Q: What are the sequences?

A: The target is a RelE/StbE family addiction module toxin from Bacillaceae: MVELRWSLLAAEDLENICLYIEKDSGRYARIIAQEIVGMVDSIPAFPYSGRMVPKYNSEFIREKIIKSYRVIYRIHEEYIEVVRILHQSKQLKDNLEE

The starting binder is an antibody Fv: VH: QVQLQESGPGLVKPSETLSLTCTVSGGSISSGYTYNGWIRQPPGKGLEWIGSILGSRLKFYNPSLKSRVTISVDTSKNQFSLKMNSMTAADTAVYYCARHKRRRLRRPSGRGPLAFGYWGQGTLVTVSS VL: QSALTQPPSVSGAPGQRVAISCTGSSANIGAGNYVHWYQQLPRTAPKLLIYGNSKRPSGVPDRFSGSQSGTSASLVITGLQPEDEADYFCQSLDESLNAYVFGTGTKVTVL

Modelled complex:
């Protein structure tokens, strides 16, 4: 089983997801964070079970989805790196004000 | 208002372990996966990021410090801590604890502009020889 | 060698404009990572001055502005005042190091 590493970018993504949810529910933010981390911890068992991300056109860049979040990771020879954690609605609709 | 305060010894002998604690008031360490970290500044020099912890589990360390560093959280005391092994004279610096400033986001974007918005006053640690 | 390079010092008279560059690389600013700026008054802790390249926290005067282009960033101080005499540091995320990196620092002197 290969080592799992988090990029600082992915850690910041998780922090921002929690901050977004906290405006409505601190408890739910914690639950979502724990679910995302739990799914990320499962990636090394089956690295290729995530689907390819078409934008990158690489069999080594995969994603898994939990709730409304895309976890994007890269498979290296000796480790897996969680690269980003994105919300799906950002790509489908731009309904939220900045 | 979130406030941070460093505590620990100001003097450490060479080869010994530095142990510092940062006490957070006005905000919880454990809520919402908050980013807390340590930054140091040798006298008359620039800032160096030592490491950070997101929540109580995800730890990140400056590779230049060769894994001499451990950061931990005590949620019951609302504190996070720094241990740095094998101290030398080159480690003499003011040590700051710091925390990302929370921002309310309108979108669940994966990249937000978070920065260290809260800093402790700093504590000088001298490594005597 | 520092991942983010700043001029060691800049100076200006009261009321003038000074600019501080922060030169990075494709591994940090050039990867699209945000630049933050910190002001450090003498014998005090750093204070967040600009975040997300150009945004000002509450309480920071609008004479401070930030920008980013390519692999570099800039902090501009207009209407320079005596209290602006301080050290200024940029900060970003370096993807190759997987580390937060601070600039080398710039001392602003008010003449």
């Amino acid at each position: 089983m290969v080592e799992l590493r988090w990029s600082l970018l992915a850690a910041e993504d998780l922090e921002n997801i929690c901050l977004y949810i906290e405006k409505d529910s601190g408890r739910y933010a914690r639950i979502i964070a724990q679910e995302i981390v739990g799914m990320v911890d499962s990636i090394p068992a089956f690295p290729y079970s995530g689907r390819m991300v078409p934008k990158y056109n690489s069999e080594f860049i995969r994603e898994k989805i939990i709730k409304s979040y895309r976890v994007i990771y890269r498979i290296h020879e000796e480790y897996i790196e969680v690269v980003r954690i994105l919300h799906q609605s950002k790509q489908l609709k731009d309904n939220l004000e900045e | 208002q979130v406030q941070l305060q460093e505590s620990g010894p100001g003097l450490v002998k060479p080869s010994e372990t530095l142990s510092l604690t940062c006490t957070v008031s006005g905000g919880s360490i454990s809520s919402g996966y908050t980013y807390n970290g340590w930054i140091r500044q040798p006298p008359g020099k620039g800032l160096e990021w030592i490491g950070s912890i997101l929540g109580s589990r995800l730890k990140f360390y400056n590779p230049s410090l060769k894994s001499r560093v451990t950061i931990s959280v005590d949620t019951s005391k609302n504190q996070f801590s720094l241990k740095m092994n094998s101290m030398t004279a080159a480690d003499t610096a003011v040590y700051y604890c710091a925390r990302h400033k929370r921002r309310r986001l309108r979108r669940p974007s994966g990249r937000g502009p978070l920065a260290f918005g809260y800093w402790g006053q700093g504590t000088l640690v001298t490594v005597s020889s | 060698q520092s991942a983010l390079t700043q001029p060691p010092s800049v100076s200006g008279a009261p009321g003038q404009r000074v600019a501080i560059s922060c030169t990075g690389s494709s591994a940090n600013i050039g990867a699209g990572n945000y630049v933050h700026w910190y002001q450090q008054l003498p014998r005090t802790a750093p204070k967040l001055l600009i975040y997300g390249n150009s945004k000002r926290p509450s309480g920071v005067p609008d004479r401070f502005s930030g920008s980013q282009s390519g692999t570099s960033a800039s902090l501009v101080i207009t209407g320079l005042q005596p209290e602006d005499e301080a050290d200024y540091f940029c900060q970003s995320l370096d993807e190759s190091l997987n580390a937060y990196v601070f600039g080398t620092g710039t001392k602003v002197t008010v003449l």

Q: Where does it sit?

A: Mainly along the target helix running from L8 through E15 to E22, reaching W6 on a strand and R30 to D41 on another helix. H: and L: mark the antibody's heavy and light chains, numbered sequentially; unprefixed residues are the target's. Every structure and effect here is predicted, not measured.

Q: Do H:L58->M and H:R111->K make a better binder?

A: No, a worse one is predicted. In CDR-H2, methionine keeps leucine's contact with W6 and adds A11 and L14. In CDR-H3, lysine leaves the like-charged R84 and only grazes N16. Both sound harmless, but the pose shifts and H:Y33 loses L14 and V37.

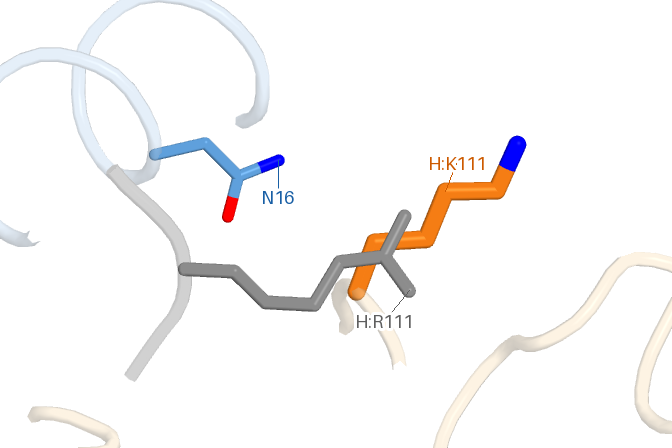
H:R111->K near N16, old binder overlaid on the new pose, with the old side chain gray, the new orange and target residues blue. These views use one predicted model apiece and draw its polar contacts as dashes; the text counts only contacts that most of the models share.

Q: If H:S31->D and L:E95->G were the only differences, would binding remain the same?

A: No, predicted binding falls sharply, with no reliable pose. H:S31 only brushes E22 and R30, while L:E95 in CDR-L3 rests against L9. Glycine removes that side chain and may loosen the loop.

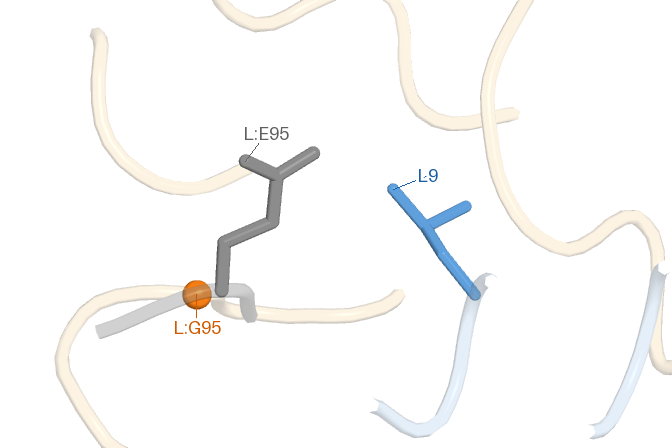
L:E95->G beside L9, overlaid on the earlier pose.

Q: Could H:L105->G with L:E95->K cost the binder some grip?

A: Yes, the modelled grip loosens greatly, and the binder's placement becomes uncertain. Glycine gives up the CDR-H3 leucine's packing against N16 and Y20, and lysine reverses the charge beside L9. Either could be responsible.

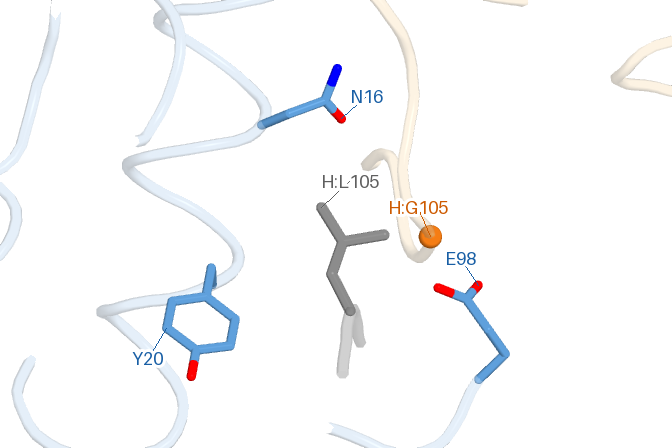
H:L105->G with N16, Y20 and E98, overlaid on the earlier pose.

Q: Does the H:G32->A, H:L114->S variant still hold on as well?

A: No, it is predicted to hold far less well, without a dependable pose. H:G32 in CDR-H1 hardly reaches C18 and E22, but H:L114 in CDR-H3 lies against E15 and L19. Small, polar serine probably cannot cover that surface.

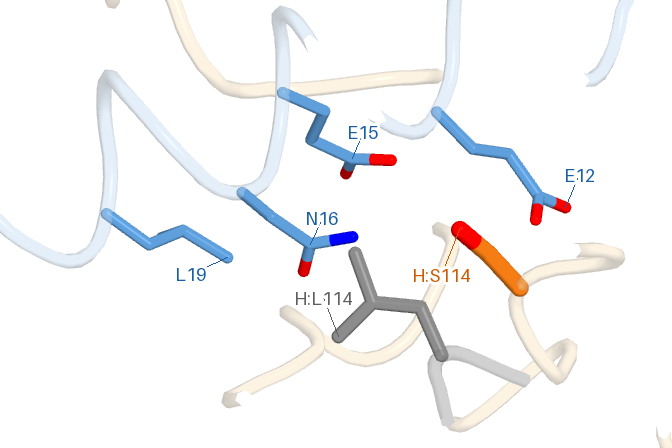
H:L114->S with E12, E15, N16 and L19, overlaid on the earlier pose.

Q: Are H:L54->F and L:Y100->W deleterious to binding?

A: No, the pair is predicted to be advantageous, and this becomes the working design. In CDR-H2, phenylalanine keeps L14 and E15 and trades A11 for C18; its broad ring plausibly suits this largely nonpolar patch. Tryptophan, like tyrosine, packs against L8 and E12 and hydrogen-bonds to E12. The pose shifts, adding hydrogen bonds from H:T34 to E15 and H:Y35 to the A11 backbone.

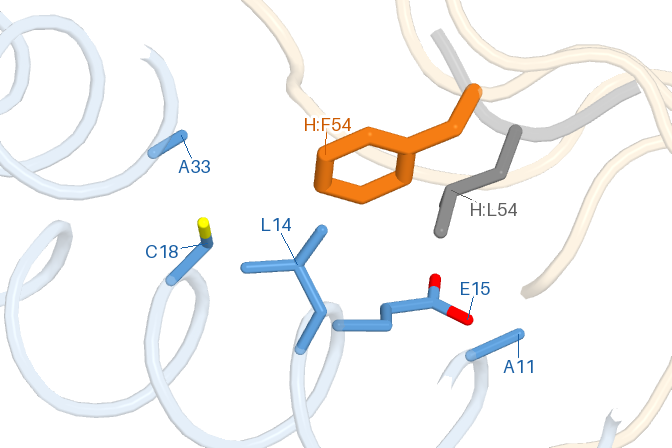
H:L54->F among A11, L14, E15 and C18.

Q: Do H:G32->R and H:F54->L make the association less stable?

A: No, computed stability is about the same, so the working design stays. Arginine forms a salt bridge with E22, which glycine hardly touched, and leans on R30. Leucine keeps E15 but loses L14 and C18. Gain and loss may cancel, though the pose also moves.

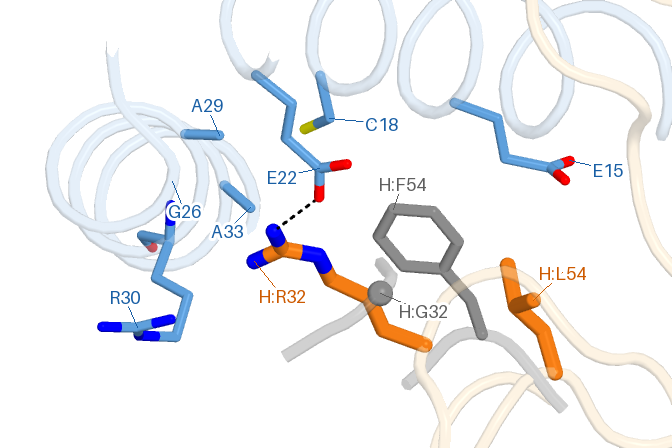
H:F54->L and H:G32->R near E15, C18, E22 and R30.

Q: Do H:Y33->F and H:F60->W improve the binder?

A: No, the prediction is worse. Without its hydroxyl, the ring at H:33 keeps C18 and R30 and exchanges A33 for A29. Tryptophan in CDR-H2 retains W6, L8 and A11 and adds a hydrogen bond to the W6 backbone. These contacts don't explain the decline.

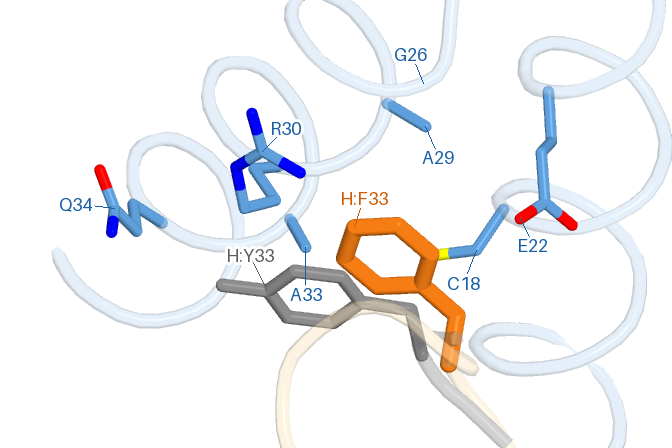
H:Y33->F near C18, A29, R30 and A33.

Q: With only H:S56->N and L:W100->Y changed, would binding stay the same?

A: No, predicted binding increases, and this becomes the working design. Neither serine nor asparagine at H:56 touches the target consistently. The restored tyrosine makes the same contacts with L8 and E12 as tryptophan, and H:W49 loses L8. The contacts offer no clear reason for the gain.

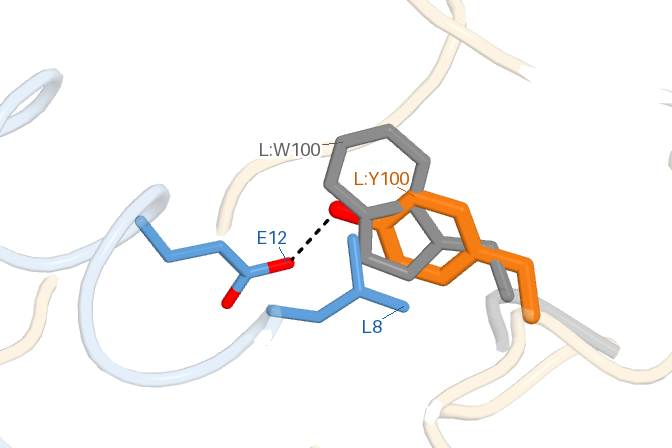
L:W100->Y beside L8 and E12.

Q: Could H:F54->R with H:R106->Y loosen the grip?

A: Yes, greatly, in the prediction. Arginine keeps L14 but loses E15, and its charge may sit poorly on the patch that phenylalanine covers. Tyrosine at H:106 finds L19, where arginine only skimmed K23. The pose shifts, breaking the hydrogen bond from H:H100 to E15.

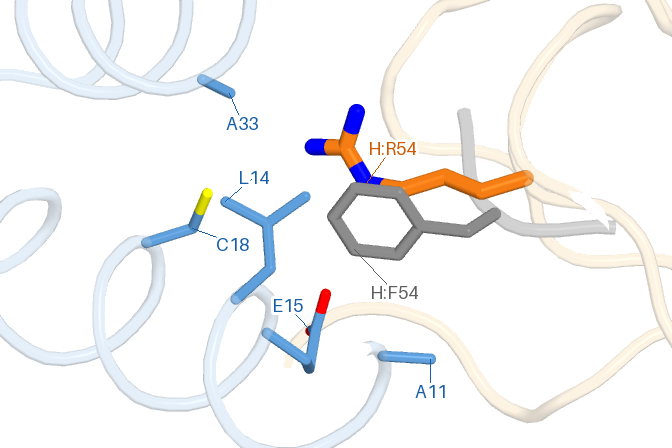
H:F54->R among A11, L14, E15 and C18.

Q: With H:L58->I and L:L93->A, does the binder hold on as before?

A: No, it is expected to hold less well. Isoleucine, branching nearer the backbone, keeps W6 but loses V37. In CDR-L3, leucine packs against L8 and L9, whereas alanine scarcely reaches L9. Both mutations thin the hydrophobic packing, a likely cause.

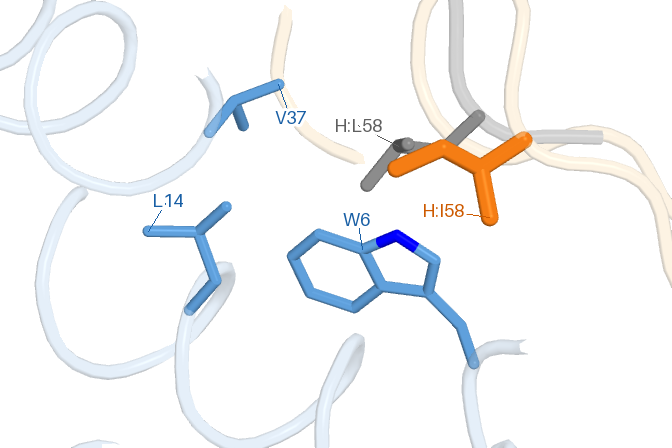
H:L58->I with W6, L14 and V37.

Q: Are H:R111->V and H:L114->Q deleterious?

A: Yes, they are predicted to be. Valine escapes arginine's proximity to R84 but also loses L9, leaving no lasting contact. Glutamine replaces leucine's packing on E12, E15 and N16 with hydrogen bonds to E12 and N16 and a contact with L19. Polar bonds may not repay the lost packing, since they compete with water.

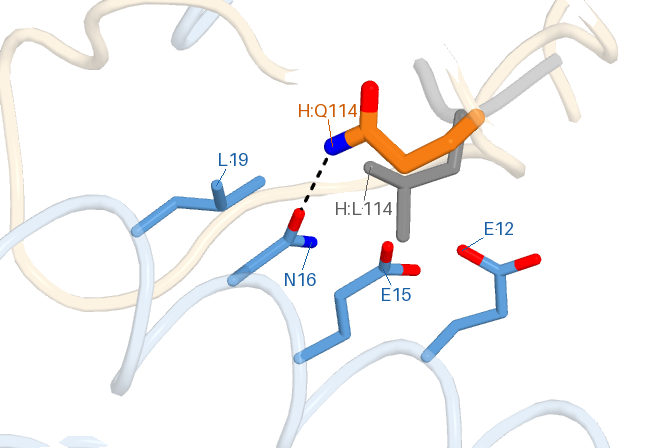
H:L114->Q among E12, E15, N16 and L19.

Q: Do H:L114->F and L:Y100->F destabilize the association?

A: Yes, the modelled association is less stable. The bulkier ring at H:114 trades E12 for L19, and the H:G112 backbone loses its hydrogen bond to N16. Lacking the hydroxyl, L:F100 keeps only L8. Both positions let go of E12, which may explain the drop.

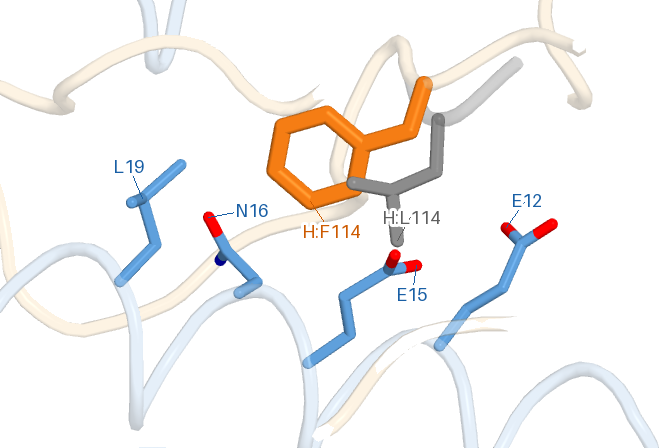
H:L114->F among E12, E15, N16 and L19.

Q: Do H:L114->P and L:E95->G make a better binder?

A: No, a much worse one is predicted, with no trustworthy pose. Proline restricts the backbone where leucine covers E12, E15 and N16, and glycine removes the side chain touching L9. Either could disturb its loop.

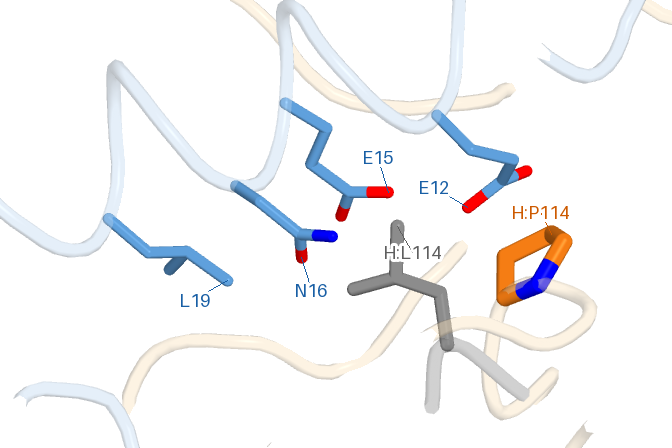
H:L114->P with E12, E15, N16 and L19, overlaid on the earlier pose.

Q: If only H:F60->Y and L:L93->N differed, would binding be unchanged?

A: No, computed binding decreases steeply. Tyrosine preserves the contacts with W6, L8 and A11, while asparagine keeps L8 but loses L9. Both add polar groups to a greasy patch, which may be costly, though the contacts change little for so large a fall.

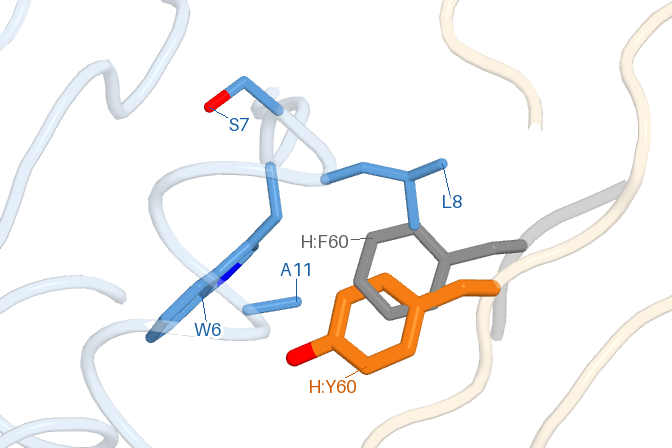
H:F60->Y beside W6, S7, L8 and A11.

Q: Could H:R57->E and L:Y100->L cost some grip?

A: Yes, the predicted grip loosens. In CDR-H2, glutamate loses arginine's salt bridge to D41, a residue it would tend to repel, and just grazes V37. Leucine keeps L8 but cannot hydrogen-bond to E12. H:R111 picks up a salt bridge to E12, apparently without making up the loss.

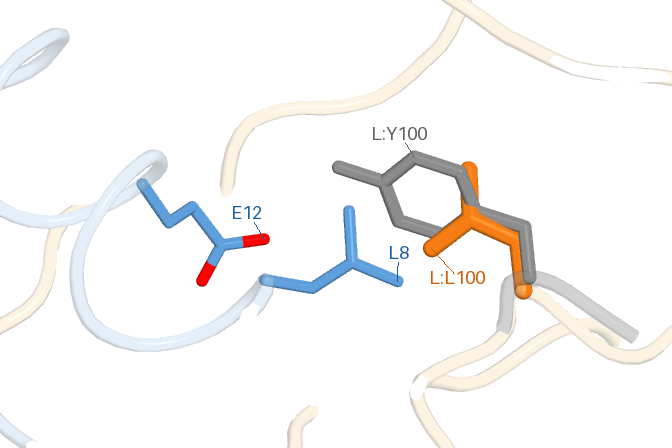
L:Y100->L with L8 and E12.

Q: Does the H:R111->H, L:N98->S variant hold on as well?

A: No, far less well in the prediction, with no convincing pose. Histidine is shorter than the arginine that reaches L9. L:N98 in CDR-L3 touches S7 and hydrogen-bonds to the backbone of W6 and L8, a span serine may be too short to make.

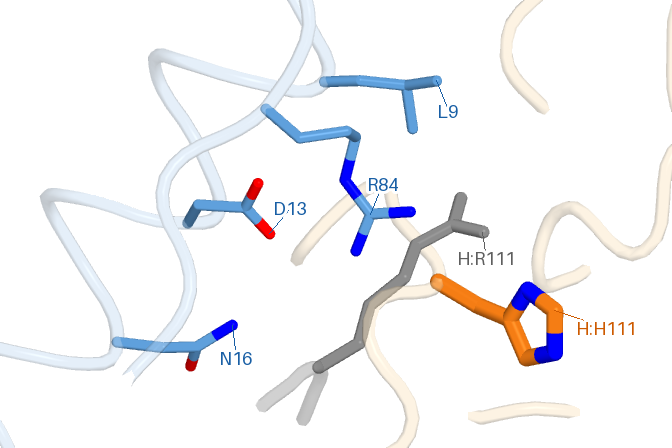
H:R111->H with L9, D13, N16 and R84, overlaid on the earlier pose.

Q: Are H:R57->L and L:A99->D deleterious?

A: No, they are predicted to be neutral, and the working design stays. Leucine exchanges the D41 salt bridge for packing against A33, Q34 and V37, perhaps an even trade, and H:K66 gains a salt bridge to E3. Aspartate, like alanine, only brushes L8.

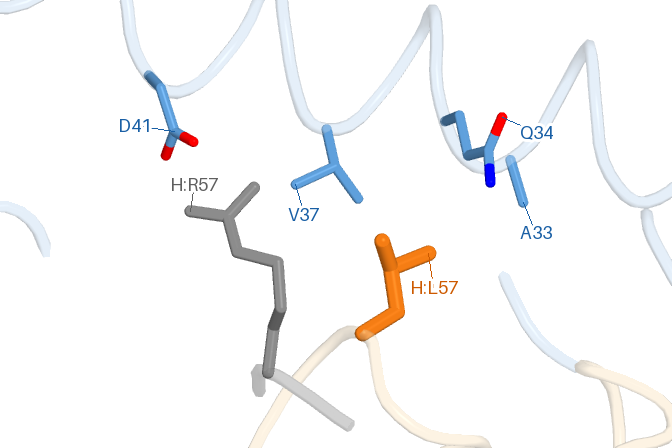
H:R57->L near A33, Q34, V37 and D41.

Q: Which design is best overall?

A: The one carrying H:L54->F and H:S56->N, with L:Y100 restored. It has a confident modelled interface and is predicted to bind far better than the start: VH: QVQLQESGPGLVKPSETLSLTCTVSGGSISSGYTYNGWIRQPPGKGLEWIGSIFGNRLKFYNPSLKSRVTISVDTSKNQFSLKMNSMTAADTAVYYCARHKRRRLRRPSGRGPLAFGYWGQGTLVTVSS VL: QSALTQPPSVSGAPGQRVAISCTGSSANIGAGNYVHWYQQLPRTAPKLLIYGNSKRPSGVPDRFSGSQSGTSASLVITGLQPEDEADYFCQSLDESLNAYVFGTGTKVTVL

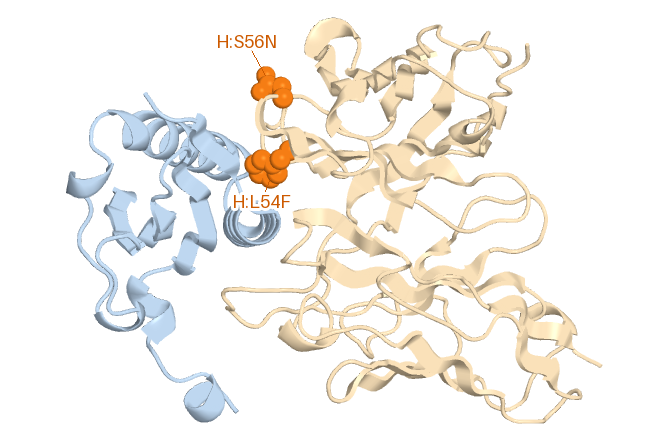
The final complex, target pale blue and binder pale orange, with side chains differing from the start as orange spheres.

Q: What does this target want from a binder?

A: Mutations came in pairs, so individual preferences are inferences. The predictions favor hydrophobic cover of W6, L8, L9 and A11, supplied by H:L58, H:F60 and L:L93. Along the helix they favor phenylalanine at H:54 against L14 and E15, leucine at H:114 across E12, E15 and N16, and tyrosine at H:33 by C18, E22 and R30.

Polar anchors complete the favored interface: L:N98 to the backbone of W6 and L8, a hydrogen-bonding aromatic at L:100 for E12, H:H100 to E15, and H:R102 to E22. H:57 appears to accept either arginine for D41 or leucine for the neighboring helix surface.

The predictions argue against charge at H:54, an acid facing D41, small or polar replacements for the packing leucines, and losing the hydrogen bond from L:100. Every design replacing L:E95, H:R111 or H:L114 fares worse, so those are best kept, even with H:R111 near the like-charged R84.